An arginine on a strand of the target, a VOC domain-containing protein from Actinomycetes, stands at the middle of the site considered here. It offers a positive charge, a long side chain to lean against and a backbone open to hydrogen bonding. Our binder is a helical miniprotein of 82 residues. Every structure and change in binding described here is a computational prediction, not an experimental observation.

Target sequence: MTQPFEAGVVVRDLEVMERFYGEVLGCVPVHRSRIPQAIAGPAGLGGQLLVVWLEVPSGGRIKLIHPRVSAASVPSAVPLAERCGLAYLTFYVDDIAPLVAVLPAAGGRPLSSPVVVSVRGRRISFWADPEGNGVELVDRRGGGLEAG

Starting binder sequence: SVVDEIVDYSEDLLKEKRYIDIAKFYTDKDSDYDEDDLQEALSEVFWNIKDWDELEELVNVMKDYARENGVDEDELFKFVFQ

Structure prediction before any mutation:
């Protein structure tokens, strides 16, 4: 794959969300842009935006998009599959356990019960990020059907 | 670095409100600077302009100048949608 997949997430609190995906989930900030309406508008993005690009360790990028005029909050459905549309993003991690310990302090909220679930020998954990977006963590090296 | 040099030059022009000169610099088809360095510098310049009205004015001047000089606006601002 010559160009990685990217996801854009509109956020209200750029600092909190950058900390969550960056410092806690290990994504690396690689670019940022202050986008005027003269560019964002014709592109269909609305008004003035701040955007931070974060590289995901397992591949791809997430873009945190902060509009100057706050966007409406529409948190993920509970259960996640109850509403049509984009449901969650998946992050492959080396070990879910230490993340479970720190995610609540960073504003994460567990969505699965138990918090870590085994599916076909692979550990997964579903969370809401600080602004209610769905996040799946998958244990890349914790055993199961696929080795990472 | 080369990017830092370009940013410094651009910010000197901004202090004097010389938006046309910025437009000339970034649309110069005979520039010796690498396109990637120019794009990275312009991204940083936009980030550093905290006054949204100033950023909008600069961008409109750059759009008009690019149009007048046959420069593709989408190539000029491609850093915006990386």
């Amino acid at each position: 794959m010559t160009q990685p997949f990217e996801a854009g997430v509109v956020v209200r609190d750029l600092e909190v969300m950058e900390r969550f995906y960056g410092e806690v989930l290990g994504c690396v900030p690689v670019h940022r842009s202050r986008i005027p309406q003269a560019i964002a508008g014709p592109a269909g993005l609305g008004g003035q935006l701040l955007v931070v690009w974060l590289e995901v360790p397992s591949g791809g990028r997430i873009k945190l998009i902060h509009p100057r005029v706050s966007a409406a909050s529409v948190p993920s459905a509970v259960p996640l599959a109850e509403r049509c549309g984009l449901a969650y993003l998946t992050f492959y991690v080396d070990d879910i356990a230490p993340l479970v310990a720190v995610l609540p302090a960073a504003g994460g909220r567990p969505l699965s019960s138990p918090v870590v679930v085994s599916v076909r020998g692979r550990r997964i954990s579903f969370w809401a990020d600080p602004e209610g977006n769905g996040v799946e963590l998958v244990d890349r090296r914790g055993g199961g059907l696929e080795a990472g | 670095s080369v990017v830092d040099e370009i940013v410094d030059y651009s910010e000197d022009l901004l202090k004097e409100k010389r938006y046309i000169d910025i437009a000339k610099f970034y649309t110069d088809k005979d520039s010796d600077y690498d396109e990637d360095d120019l794009q990275e510098a312009l991204s940083e310049v936009f980030w550093n302009i905290k006054d949204w009205d100033e950023l909008e004015e600069l961008v409109n001047v750059m759009k008009d100048y690019a149009r007048e000089n046959g420069v593709d606006e989408d190539e000029l601002f491609k850093f915006v949608f990386q």

That arginine is the target's Arg34. Its strand runs from Val30 to Ile35 and leads through Pro36 into a helix bearing Gln37, Ala38 and Ile39. The binder meets this stretch with its third, fourth and fifth helices and adjoining loops. Mutations are always in the binder, and each design is compared with the template, the best design up to that point, initially the starting sequence.

Once glutamine 39 is mutated to asparagine, the predicted interaction persists essentially unaltered. Neither amide, on the binder's third helix, keeps a steady contact with the target, so shortening the side chain has little to disturb. The template stays.

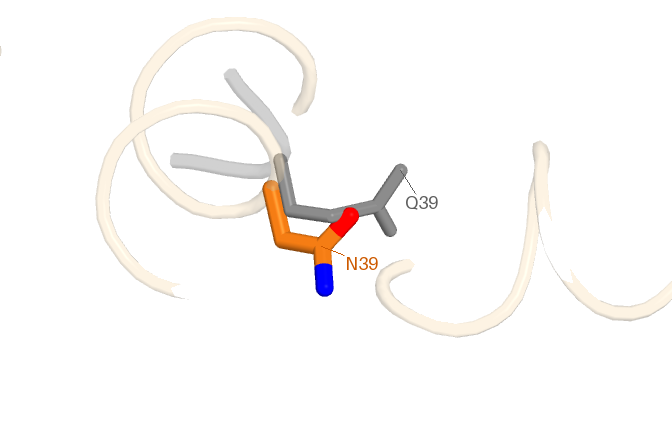
Glutamine 39 to asparagine, with no target residue near enough to draw; close-ups show the old side chain in gray, the new in orange and target residues in blue. These views use one predicted model apiece and draw its polar contacts as dashes; the text counts only contacts that most of the models share.

Following mutation of isoleucine 49 to proline, predicted binding is reduced. The isoleucine, late in the third helix, makes a backbone hydrogen bond to the target's Arg34, whereas the proline design cannot be placed reliably. Proline lacks an amide hydrogen and strains helices, which may explain the loss. We keep isoleucine.

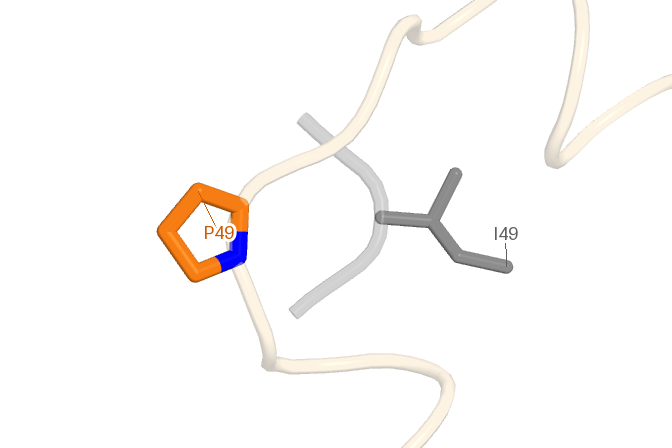
Isoleucine 49 to proline, laid onto the earlier design's pose, with no target residue close enough to show.

If valine 80 becomes leucine, affinity will probably stay put. Both side chains, in the fifth helix, rest against the target's Ile35 and Ile39. Leucine adds a backbone hydrogen bond to the target's Ser33, but contacts elsewhere are both gained and lost, and the mutation is not adopted.

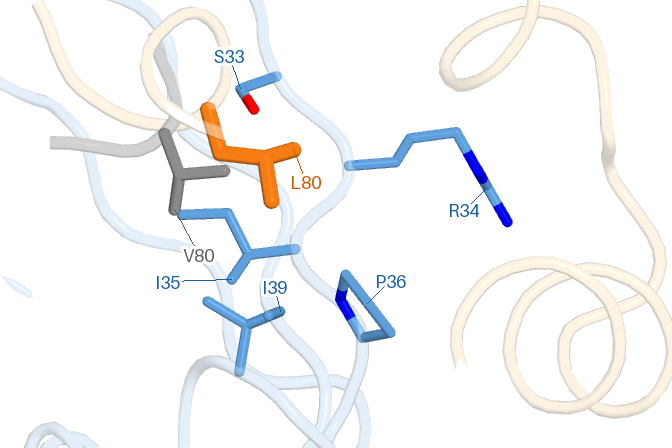
Valine 80 to leucine, beside the target's Ser33, Ile35 and Ile39.

Once phenylalanine 81 is changed to tyrosine, the modelled interaction remains about as strong. In the binder's tail, phenylalanine lies against the target's Ile39 and Ala43, while tyrosine only grazes them. A hydroxyl has little to offer these nonpolar partners, though the looser fit carries no evident cost. The template is unchanged.

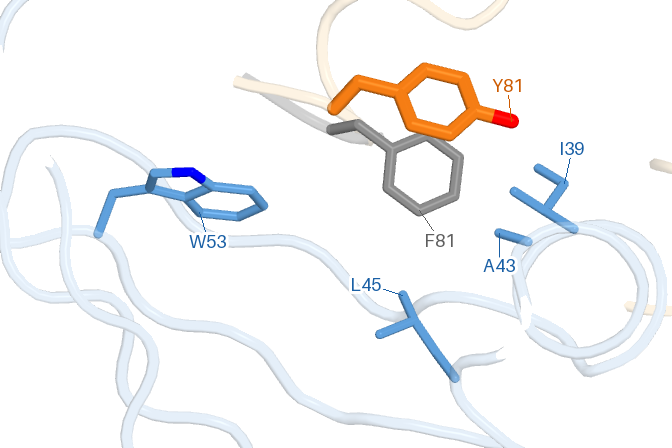
Phenylalanine 81 to tyrosine, near the target's Ile39, Ala43, Leu45 and Trp53.

Following two mutations, isoleucine 49 to tryptophan and glutamine 82 to tyrosine, predicted binding is enhanced. At the binder's C-terminus, glutamine touches the target's His31 and makes a backbone hydrogen bond to its Trp53; tyrosine gives up that bond but spreads across the target's Val30, His31, Trp53 and Arg61. The binder's Trp49 merely brushes the target's Arg34, whose backbone bond from position 49 disappears as one from the binder's Phe46 appears. The broad tyrosine ring is a tempting explanation, but this design cannot separate the two mutations. Both enter the template.

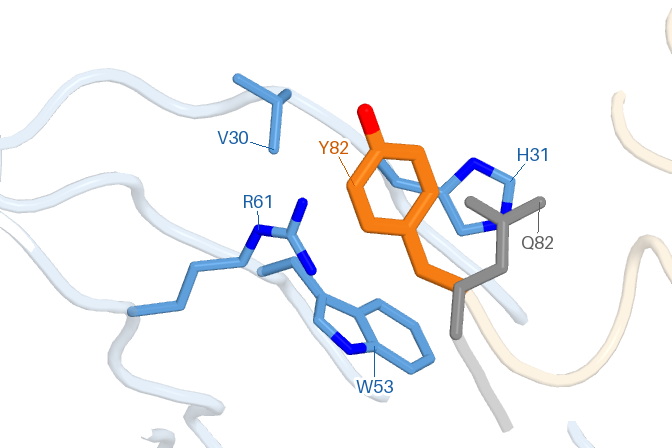
Glutamine 82 to tyrosine, against the target's Val30, His31, Trp53 and Arg61.

In the event of mutating lysine 63 to glutamate, affinity will probably decrease. From the fourth helix, lysine lies along the target's Ala38 and hydrogen bonds to its backbone; glutamate hardly reaches it. Lysine can donate to a backbone carbonyl and a carboxylate cannot, a plausible reason for the loss. Lysine stays.

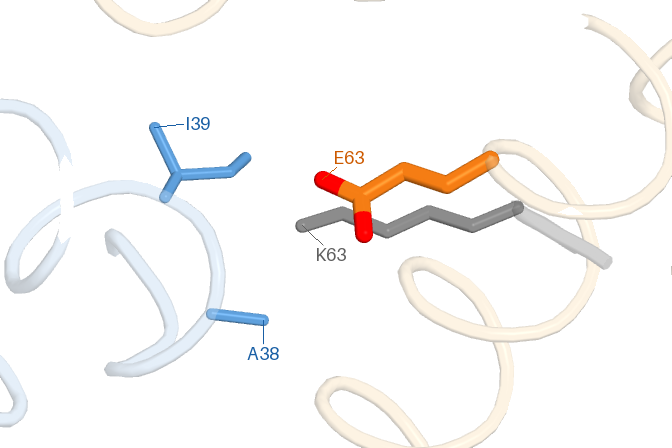
Lysine 63 to glutamate, by the target's Ala38 and Ile39.

Once valine 80 is trimmed to alanine, the predicted interaction strengthens. Alanine keeps contact with the target's Ile35 but loses its Ile39 and the backbone bond that valine makes to its Ser33 in this template. Meanwhile, the binder's Ser43 gains hydrogen bonds to the target's His31 and Arg32. Since leucine was tolerated, simple crowding is an unlikely explanation; alanine may instead favor the helix or let its neighbors settle. It joins the template.

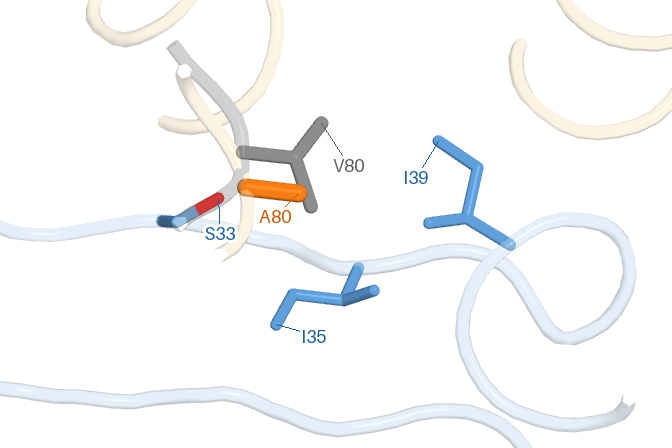
Valine 80 to alanine, with the target's Ser33, Ile35 and Ile39.

Following mutation of lysine 50 to glutamate and tyrosine 82 to glutamine, computed binding is essentially unaltered. Glutamate, in the loop after the third helix, still leans on the target's Arg34 and removes a pairing of like charges. Glutamine retains the target's His31 and trades the ring's wider coverage for backbone bonds to its Trp53 and Arg61. The effects may cancel, or both may be small. Neither mutation is kept.

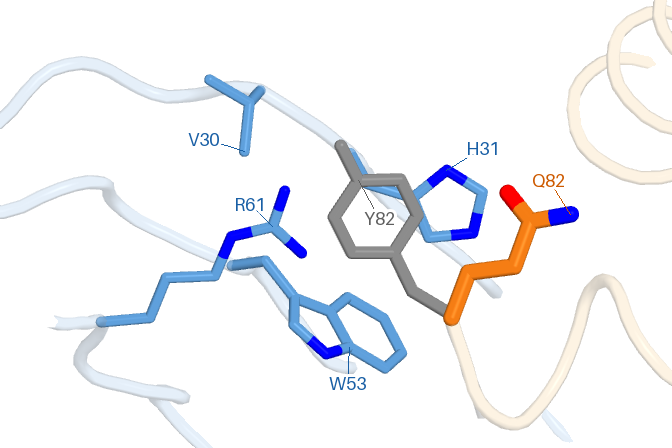
Tyrosine 82 to glutamine, among the target's Val30, His31, Trp53 and Arg61.

If leucine 55 becomes valine and phenylalanine 79 becomes glutamine, affinity will probably fall sharply. In the template, the binder's Leu55, on the fourth helix, supports the target's Arg34, and its Phe79, on the fifth, makes a backbone bond to the target's His31. The new design has no dependable placement. Losing hydrophobic bulk might unsettle the binder's fold, but neither mutation can be singled out. Both are dropped.

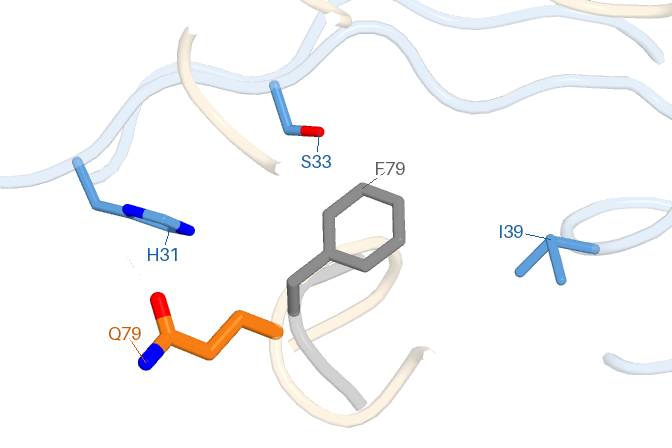
Phenylalanine 79 to glutamine, with the target's His31, Ser33 and Ile39.

Once phenylalanine 46 is replaced by leucine, the modelled interaction weakens. Both residues, on the third helix, contact the target's Pro36 and make a backbone bond to its Arg34. Aromatic rings fit well against proline, so leucine may be a poorer match, and the binder's Ser43 also loses its bond to the target's His31. Phenylalanine remains.

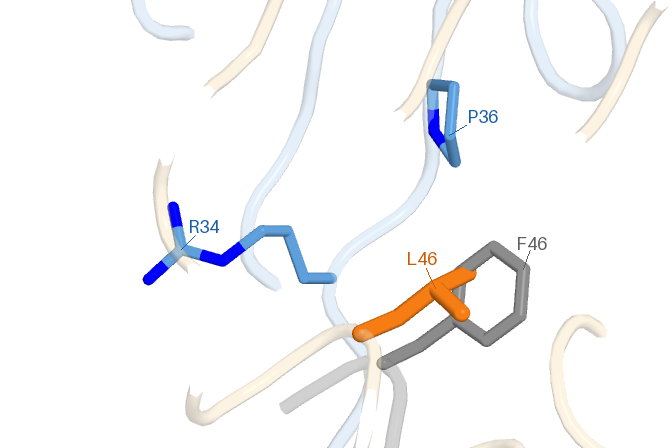
Phenylalanine 46 to leucine, next to the target's Arg34 and Pro36.

Following mutation of phenylalanine 46 to tyrosine, predicted binding is reduced. The same contacts with the target's Arg34 and Pro36 survive, so they do not explain the result, although the binder's Ser43 again loses the target's His31. Aromaticity alone is evidently insufficient; the position may need a ring without a polar tip. The template stands.

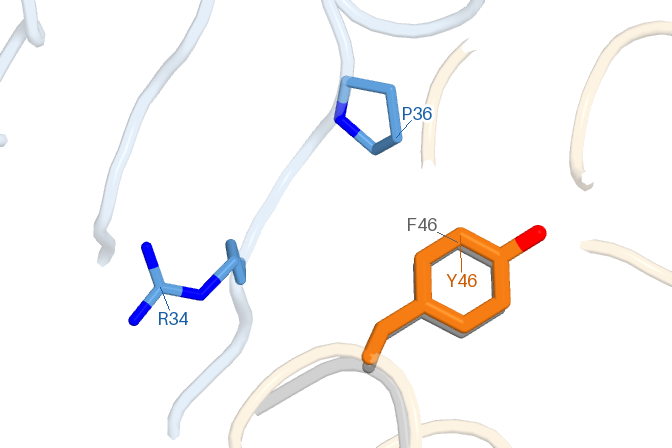
Phenylalanine 46 to tyrosine, next to the target's Arg34 and Pro36.

In the event of mutating tryptophan 47 to aspartate, affinity is expected to decrease. From the third helix, tryptophan covers the target's Arg32, Ser33 and Leu50 and makes a backbone bond to its Arg34. Aspartate retains only the Arg32 contact. A negative charge might seem suited to these arginines, but apparently cannot replace the indole's broad surface. We keep tryptophan.

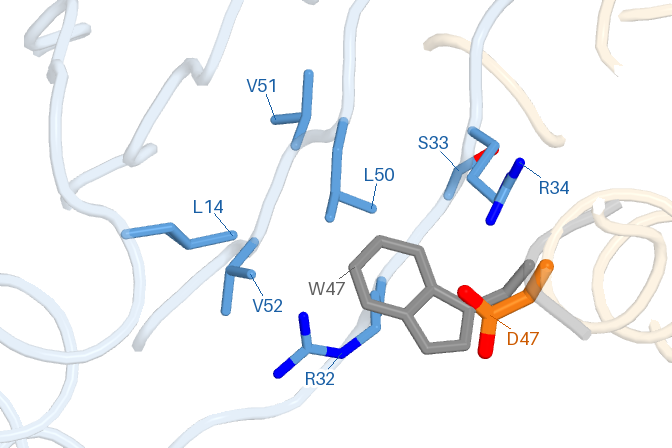
Tryptophan 47 to aspartate, facing the target's Arg32, Ser33, Arg34 and Leu50.

Once lysine 63 is changed to tryptophan and phenylalanine 81 to methionine, the predicted interaction weakens. Tryptophan touches the target's Ala38 and Ile39 but, like glutamate, lacks lysine's hydrogen bond. Methionine makes no lasting contact where phenylalanine meets the target's Ile39, Ala43 and Leu45. Either loss could be responsible, and the pair is discarded.

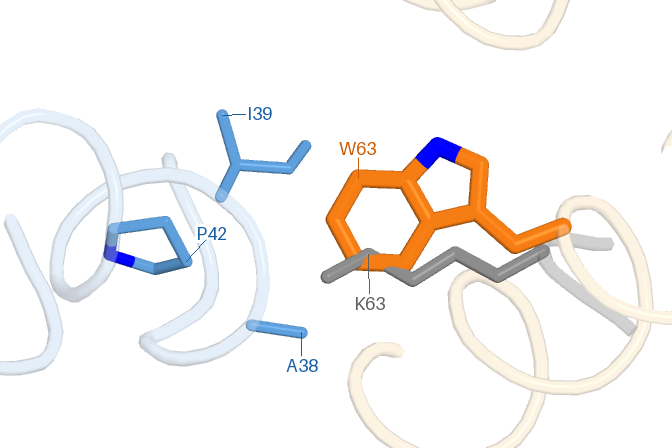
Lysine 63 to tryptophan, near the target's Ala38, Ile39 and Pro42.

Following mutation of phenylalanine 46 to leucine and tyrosine 82 to phenylalanine, modelled binding is reduced. Leucine preserves the contacts with the target's Arg34 and Pro36, and the terminal phenylalanine keeps the target's His31, Trp53 and Arg61 while losing its Val30. Leucine alone was already unfavorable, so we cannot blame the missing hydroxyl. Neither mutation is retained.

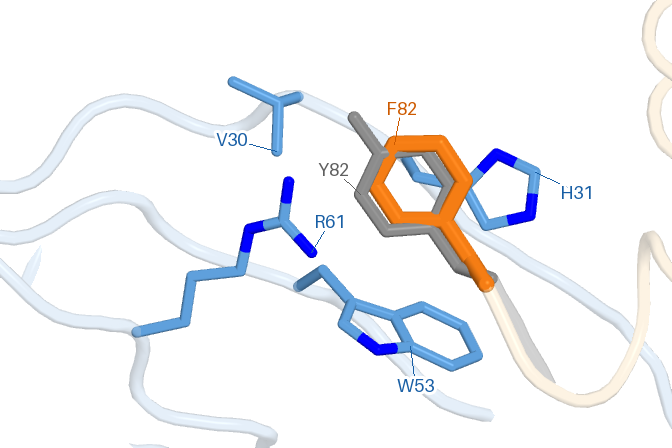
Tyrosine 82 to phenylalanine, against the target's Val30, His31, Trp53 and Arg61.

If tyrosine 82 becomes methionine, affinity will probably stay put. Methionine touches the target's His31 and makes a backbone bond to its Arg61, but no longer covers its Val30 or Trp53. The terminus thus seems tolerant, which cautions against crediting tyrosine alone for the earlier gain. The template keeps tyrosine.

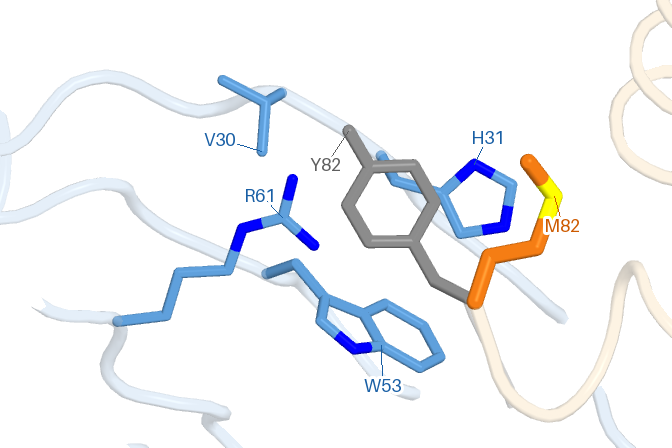
Tyrosine 82 to methionine, beside the target's Val30, His31, Trp53 and Arg61.

Once glutamate 56 is mutated to leucine, the predicted interaction weakens greatly. From the fourth helix, glutamate rests against the target's Pro36 and Gln37 and hydrogen bonds to its Gln48 and to the backbone of its Gln37 and Ala38. Leucine only contacts that alanine. The first turn of a helix exposes amide hydrogens and a partial positive charge, so the carboxylate probably caps the target's helix as no hydrocarbon can. Glutamate stays.

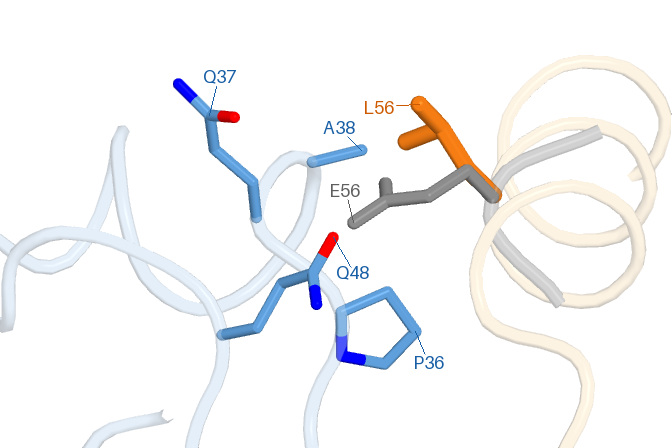
Glutamate 56 to leucine, at the target's Pro36, Gln37, Ala38 and Gln48.

Following mutation of phenylalanine 77 to isoleucine and alanine 80 to valine, computed binding is reduced. Both sit in the fifth helix. Isoleucine preserves contact with the target's Ile39, while valine shifts from the target's Ile35 to its Ile39 and regains the backbone bond to its Ser33. The return to valine undoes a favorable mutation and may account for the decline, leaving isoleucine's effect unknown. Both are set aside.

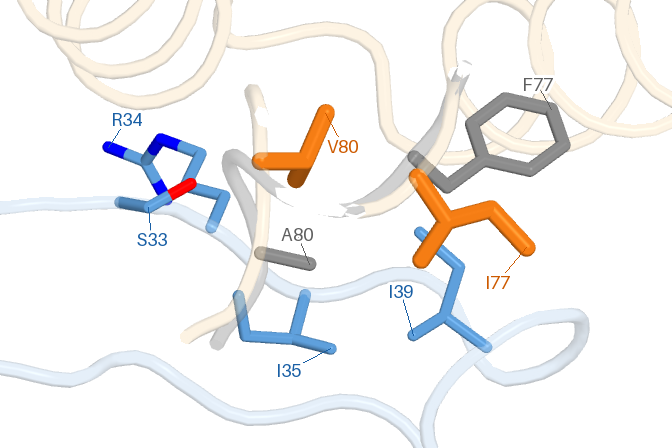
Alanine 80 to valine and phenylalanine 77 to isoleucine, with the target's Ser33, Ile35 and Ile39.

In the event of mutating serine 43 to asparagine, affinity will probably increase. On the third helix, serine hydrogen bonds to the target's His31 and the backbone of its Arg32. Asparagine keeps the latter bond and exchanges His31 for the target's Ser33, which also gains a backbone bond from the binder's Phe79. An amide that both donates and accepts may match this strand better. The mutation is adopted.

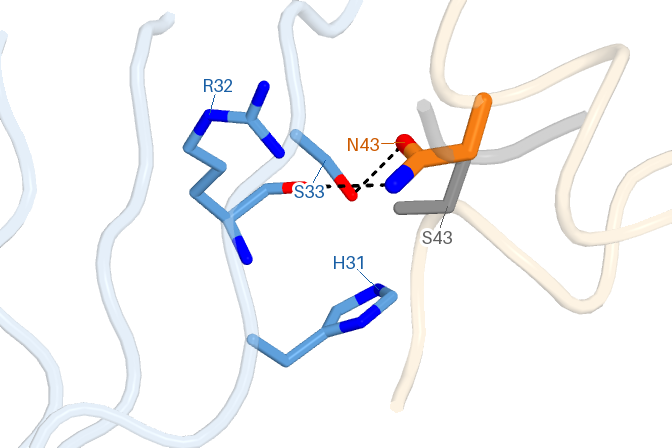
Serine 43 to asparagine, alongside the target's His31, Arg32 and Ser33.

This last design is the best overall, carrying Asn43, Trp49, Ala80 and Tyr82. It is predicted to bind far better than the starting sequence, with a confidently modelled interface.

Final binder sequence: SVVDEIVDYSEDLLKEKRYIDIAKFYTDKDSDYDEDDLQEALNEVFWNWKDWDELEELVNVMKDYARENGVDEDELFKFAFY

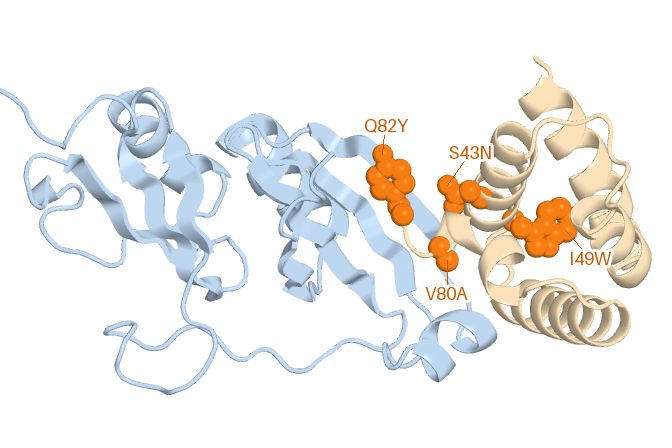
The whole final complex, with the target in pale blue, the binder in pale orange and side chains that differ from the start as orange spheres.

What does this target want? The predictions favor hydrogen bonds along its exposed strand, from the binder's Asn43 and the backbones of its residues 46, 47 and 79, surrounded by broad hydrophobic side chains. In the binder, these include Phe46 against the target's Pro36, Trp47 across the strand, and Trp52, never varied, against the target's Arg34 and nearby loop. At the target's helix, the predictions favor a carboxylate at binder position 56 and a lysine donor at 63, with the binder's Val59, Phe77 and Phe81 covering the target's Ile39.

Elsewhere in the binder, small alanine is preferred at 80, while 82 accepts tyrosine or methionine, and Trp49 is supported only as part of a pair. The predictions argue against proline at 49, leucine or tyrosine at 46, aspartate at 47 and glutamate at 63. They argue most strongly against leucine at 56 and against combining valine at 55 with glutamine at 79.